User: The target is a pectinesterase inhibitor domain-containing protein from Cryptomeria japonica.

Target sequence: MASYRSGLLCAIMFLAIHGGWAQTSDTISNACSNALYTHFCVSSLSKASGALEADLTQLSVIAVRLSSEVAKPVSRFIEKLKKRNPNVSALEDCSDLLKDTREQLHDSQSELKQLSNVNFMEYVEDVLTRLSGVETNQDTCLSGLKESNVPATLVSSVKDNTDNLTMLISDTLAVVSTLRQQGHI

Starting binder: MTEEAKERHLIIRTAQFEKHVLLGRRKAERAGEDGPEVFRRELAKAEAPFQKAVKRVTNPYREALAAAA

Advisor: All structures and outcomes here are computed predictions, not measurements.

User: What does Q16->N do to the binder?

Advisor: Computed binding goes down with Q16->N. Q16, in the binder's first helix, hydrogen-bonds to target N137. Asparagine keeps the amide but is one carbon shorter, so it may not reach, though the variant has no reliable pose to confirm this. The starting design remains the baseline.

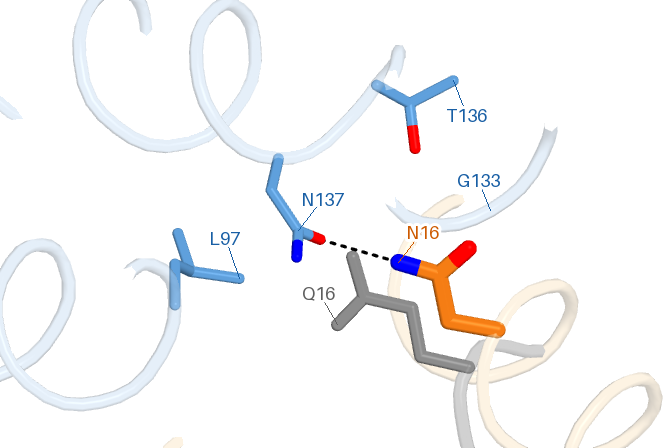
Q16->N near target L97, G133, T136 and N137, with the old side chain gray, the new one orange and target residues blue. In every panel, a dashed line is a polar contact in that particular model; the text goes by what most predictions agree on, which may be fewer bonds.

User: What about R30->N/E42->D?

Advisor: The calculation strongly disfavors R30->N/E42->D. In helix 1, R30 forms salt bridges with target E111, E122 and D126 and rests against Y123, while E42 in helix 2 sits near the like-charged target D107. The variant cannot be placed confidently. Losing the bridges may matter, but neither substitution is tested alone.

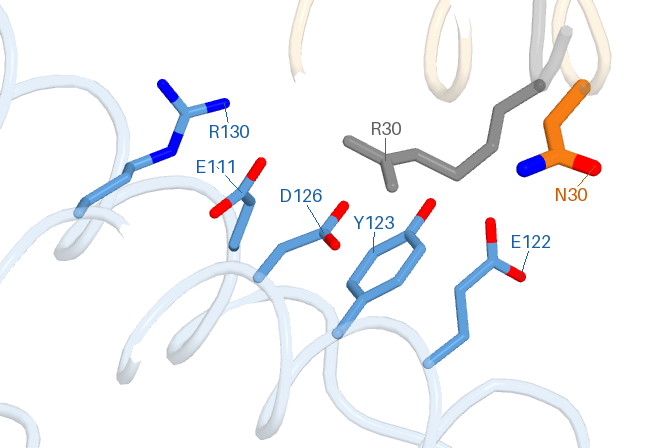
R30->N, overlaid on the earlier pose, near target E111, E122, Y123 and D126.

User: And P60->M?

Advisor: Computed binding goes up sharply, making P60->M the new baseline. P60, in helix 2, has no consistent target contact, whereas methionine nestles against target A90 and G144. It probably fills space beside these small residues, and removing proline may also steady the helix. Elsewhere, binder M1 gains a backbone hydrogen bond with target E147, and binder H9 switches from target D93 to S143. Binder K19 and K27 lose their links to target S132 and D107, respectively.

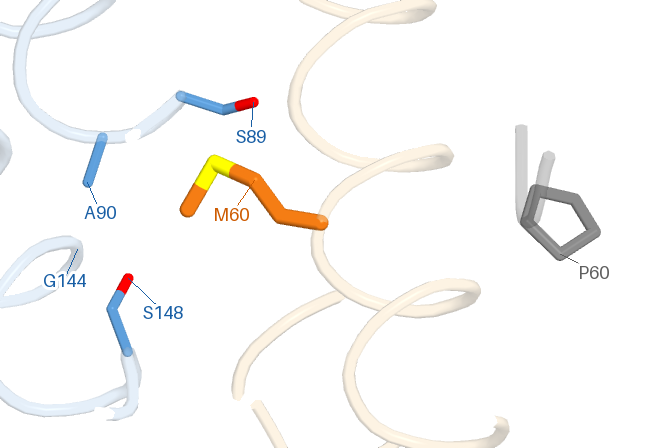
P60->M near target S89, A90, G144 and S148, with the old binder overlaid on the new pose.

User: How does R8->V/R56->E fare?

Advisor: R8->V/R56->E is strongly disfavored by the calculation. R8 in helix 1 pairs with target E147, and R56 in helix 2 with target D93 and D96. No dependable pose emerges. Valine cannot form a salt bridge, and glutamate would face an acidic patch, so either could contribute.

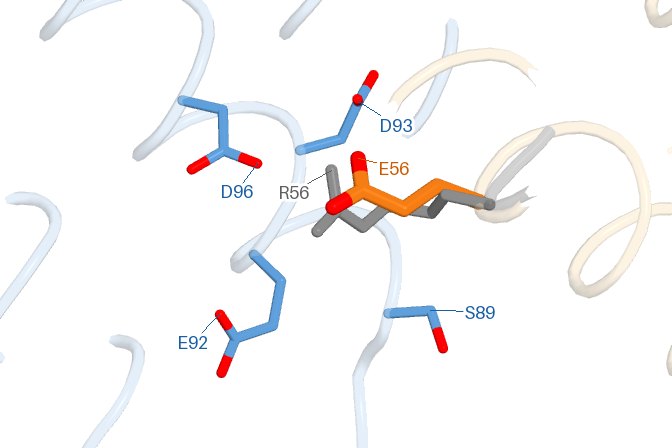
R56->E, overlaid on the earlier pose, near target S89, E92, D93 and D96.

User: What happens with A5->E/R56->N?

Advisor: The calculation favors A5->E/R56->N, and both join M60 in the baseline. N56 replaces arginine's salt bridges with hydrogen bonds to the same target residues, D93 and D96. E5, in helix 1, lies against target E147 as alanine does, despite the like charge. Binder K52 also gains a salt bridge with target E92, and binder E63 a hydrogen bond to the backbone of target S89. The compact amide may let helix 2 settle better, but the gain belongs to the pair.

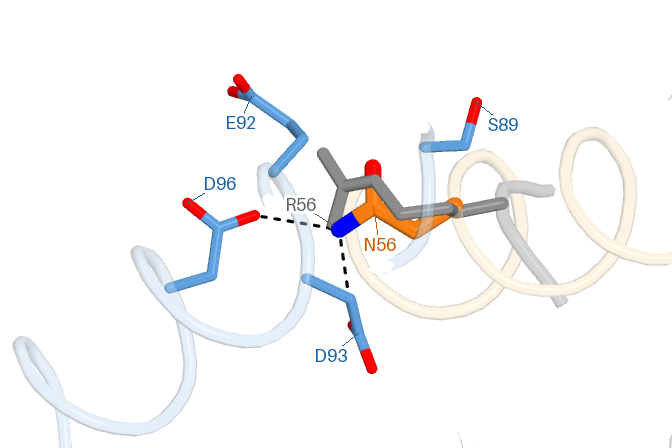
R56->N beside target S89, E92, D93 and D96.

User: What about M1->R/R13->L?

Advisor: Computed binding goes down steeply with M1->R/R13->L. At the binder's tip, M1 touches target E147 and bonds to its backbone, while R13 in helix 1 bridges to target D93 and leans on L97. Leucine could preserve nonpolar contact but not the charge pairing. With two changes and no trustworthy pose, the cause stays uncertain.

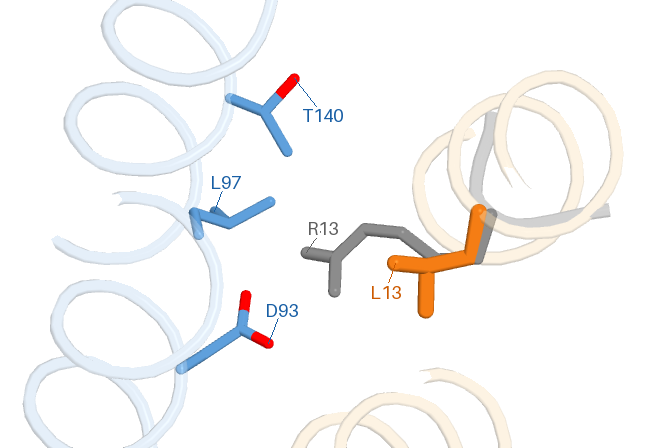
R13->L, overlaid on the earlier pose, near target D93, L97 and T140.

User: And K19->N?

Advisor: K19->N leaves computed binding about the same, so the baseline keeps lysine. In helix 1, K19 lies against target T129 and G133, whereas asparagine hydrogen-bonds to the T129 backbone. One interaction may compensate for the other.

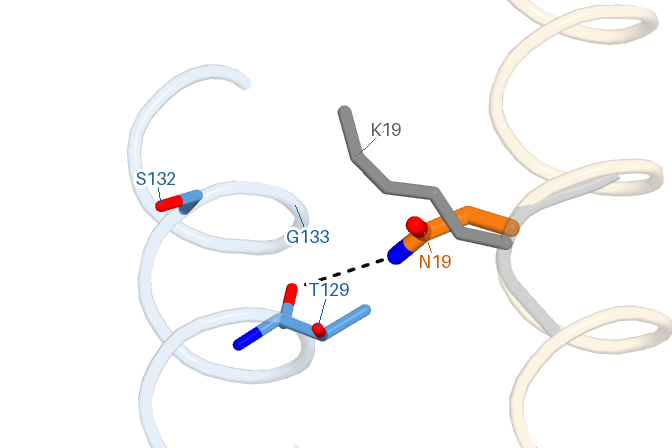
K19->N beside target T129, S132 and G133.

User: How does R26->K/R30->Y compare?

Advisor: R26->K/R30->Y is heavily disfavored by the calculation. Both helix 1 arginines form salt bridges with target D126; R26 also hydrogen-bonds to target T129, and R30 contacts target Y123. The variant has no convincing placement. Lysine's different reach or tyrosine's bulk might be responsible, but their effects are not separated.

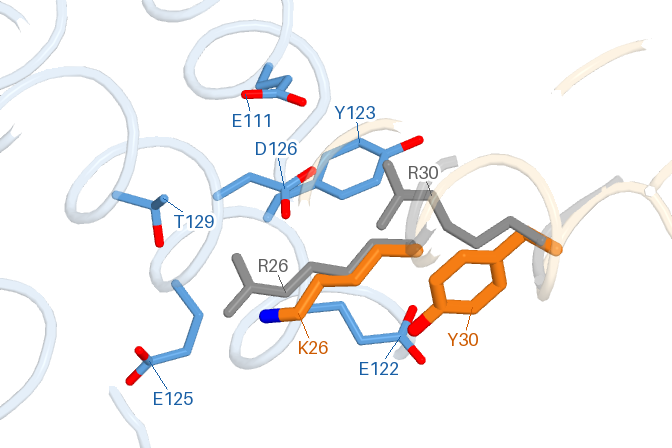
R26->K/R30->Y, overlaid on the earlier pose, near target E122, Y123, D126 and T129.

User: What does N56->D do?

Advisor: N56->D sends computed binding far down. Binder N56 donates hydrogen bonds to target D93 and D96. Aspartate is similar in size, but lacks the donor and adds negative charge. Although no reliable pose results, repulsion is a likely explanation, consistent with the design containing R56->E.

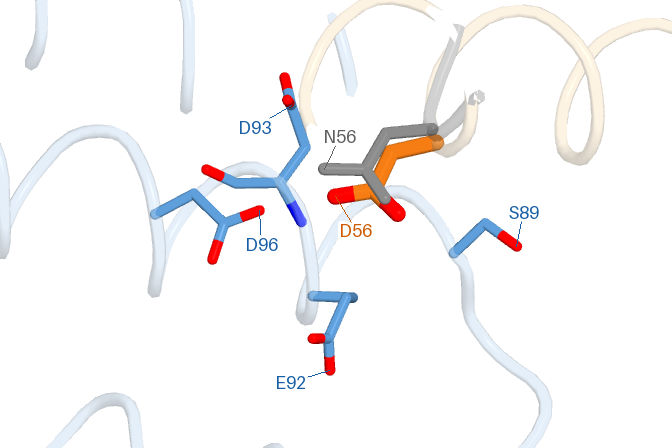
N56->D, overlaid on the earlier pose, near target S89, E92, D93 and D96.

User: And E63->D?

Advisor: Computed binding holds roughly steady with E63->D, which is not carried forward. E63, in helix 2, touches target S89 and hydrogen-bonds to its backbone and side chain. The shorter aspartate retains the side-chain bond, which appears sufficient.

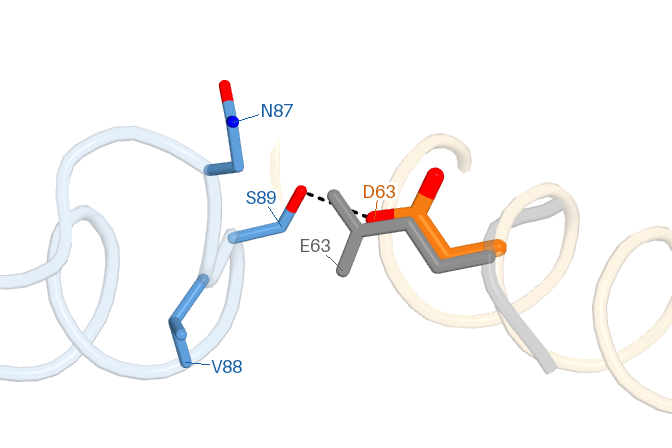
E63->D beside target N87, V88 and S89.

User: What about R26->L?

Advisor: The calculation strongly disfavors R26->L. Leucine can reproduce neither arginine's salt bridge with target D126 nor its hydrogen bond to target T129. However, the variant's pose is unresolved, so the fault could lie in how leucine's branched shape fits here.

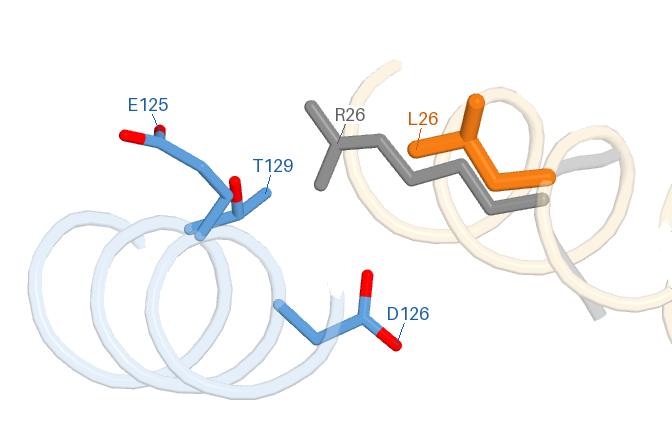
R26->L, overlaid on the earlier pose, near target E125, D126 and T129.

User: And R30->L?

Advisor: R30->L makes little difference to computed binding, and the baseline stands. Arginine contacts target Y123 and pairs with D126, while leucine only grazes target E122 and Y123. This salt bridge therefore seems dispensable, and its loss alone may not explain the designs containing R30->N or R30->Y.

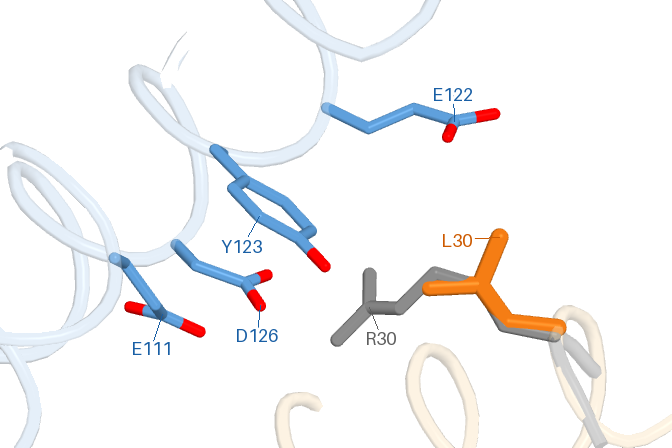
R30->L beside target E111, E122, Y123 and D126.

User: How does M60->W/A67->L fare?

Advisor: Computed binding goes down markedly with M60->W/A67->L. Tryptophan keeps methionine's contacts with target S89, A90 and G144, adding a hydrogen bond to S89 and contact with D93. Further along helix 2, A67 brushes target N149, while leucine finds no regular partner. Binder K52 gains contact with target D96, but binder N56 loses its hold on target D93, and binder E63 its bond to the target S89 backbone. The large ring may displace the helix, though leucine could contribute too.

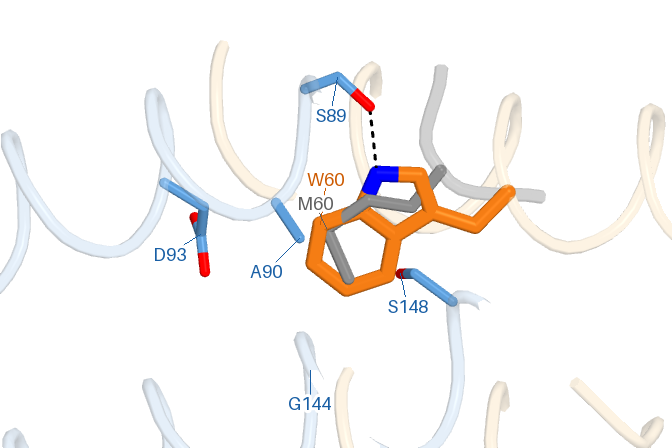
M60->W beside target S89, A90, D93, G144 and S148.

User: What happens with E5->R/Q16->M?

Advisor: E5->R/Q16->M is strongly disfavored by the calculation. Arginine would remove the like-charge pairing with target E147, but methionine lacks the amide that bonds to target N137. No credible pose emerges. The Q16->N result makes position 16 a suspect, without clearing R5.

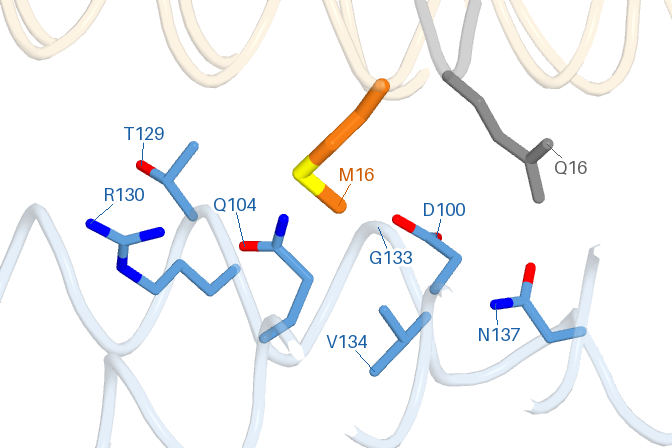
Q16->M near target D100, Q104, G133, V134 and N137.

User: What about K19->S/H20->W?

Advisor: Computed binding is essentially unchanged by K19->S/H20->W, so neither is kept. Serine gives up most of lysine's contact with target T129 and G133. Next door in helix 1, tryptophan trades histidine's hydrogen bond to target D100 for packing against target Q104, R130, G133 and V134. Binder Q16 gains a bond to the target G133 backbone, while binder R30 loses contact with target Y123. These gains and losses may cancel.

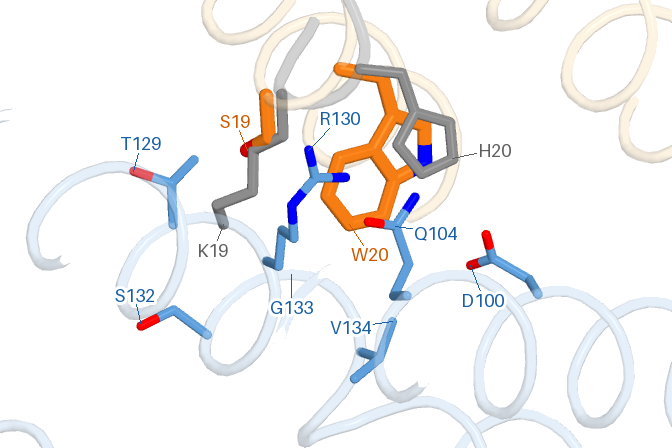
K19->S/H20->W near target D100, Q104, T129, R130, G133 and V134.

User: And R26->F?

Advisor: The calculation is about neutral on R26->F, and arginine stays. Phenylalanine only skims target D126 and T129, without arginine's polar bonds. Those bonds thus seem nonessential, and the contacts do not explain why phenylalanine is tolerated when leucine is not.

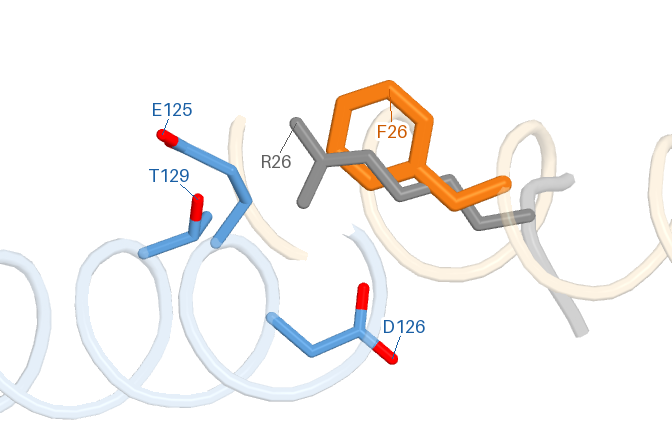
R26->F beside target E125, D126 and T129.

User: What does E5->V do?

Advisor: With E5->V, computed binding stays about level and the baseline is retained. Valine still touches target E147 without the like charge, but binder R8 and H9 lose their salt bridge and hydrogen bond to that residue. This may offset any relief from repulsion.

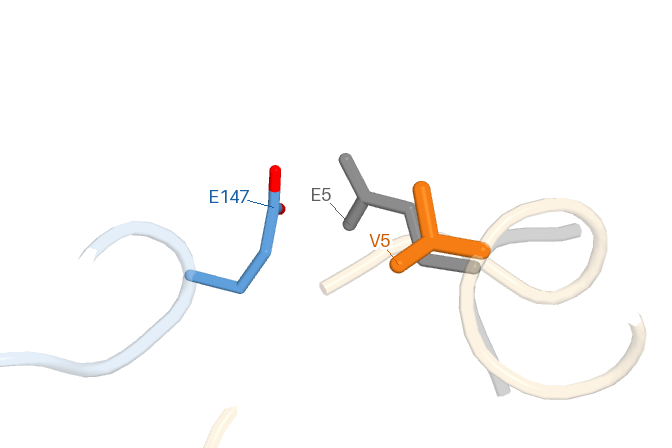
E5->V beside target E147.

User: Which design ranks best overall?

Advisor: The baseline carrying A5->E/R56->N/P60->M does. The calculation favors it greatly over the start, and its interface is predicted with confidence.

Its sequence: MTEEEKERHLIIRTAQFEKHVLLGRRKAERAGEDGPEVFRRELAKAEAPFQKAVKNVTNMYREALAAAA

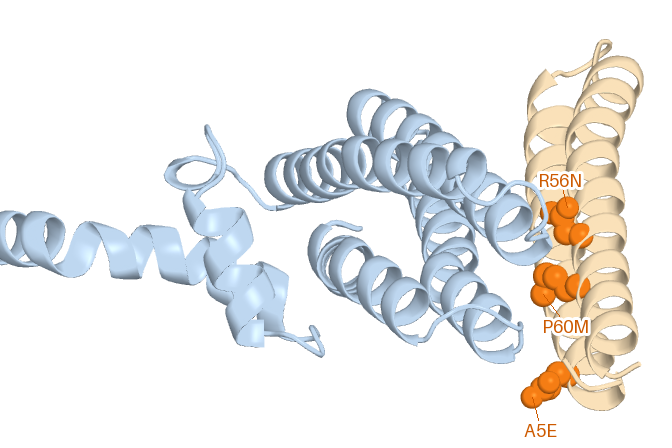
The whole complex, with the target pale blue, the binder pale orange and A5->E/R56->N/P60->M as orange spheres.

User: What does this target want from a binder?

Advisor: The predictions favor positive charges and hydrogen-bond donors facing its acidic surface. Binder R13, K52 and N56 serve the target's E92, D93 and D96 patch, while binder R8 and H9 engage target E147. They also favor methionine at position 60 against target A90 and G144, the only gain traced to a single substitution, and glutamine at 16 reaching target N137. Binder L23 supplies packing against target D126, T129 and R130, though it is never varied.

There is more freedom at binder positions 5, 19, 30 and 63, which tolerate valine, asparagine, leucine and aspartate, respectively. Position 26 accepts arginine or phenylalanine. The predictions argue against an acid at 56, a shorter amide at 16 and leucine at 26, and, less certainly because the evidence comes from paired substitutions, against tryptophan at 60 or removing the charge of R8 or R13.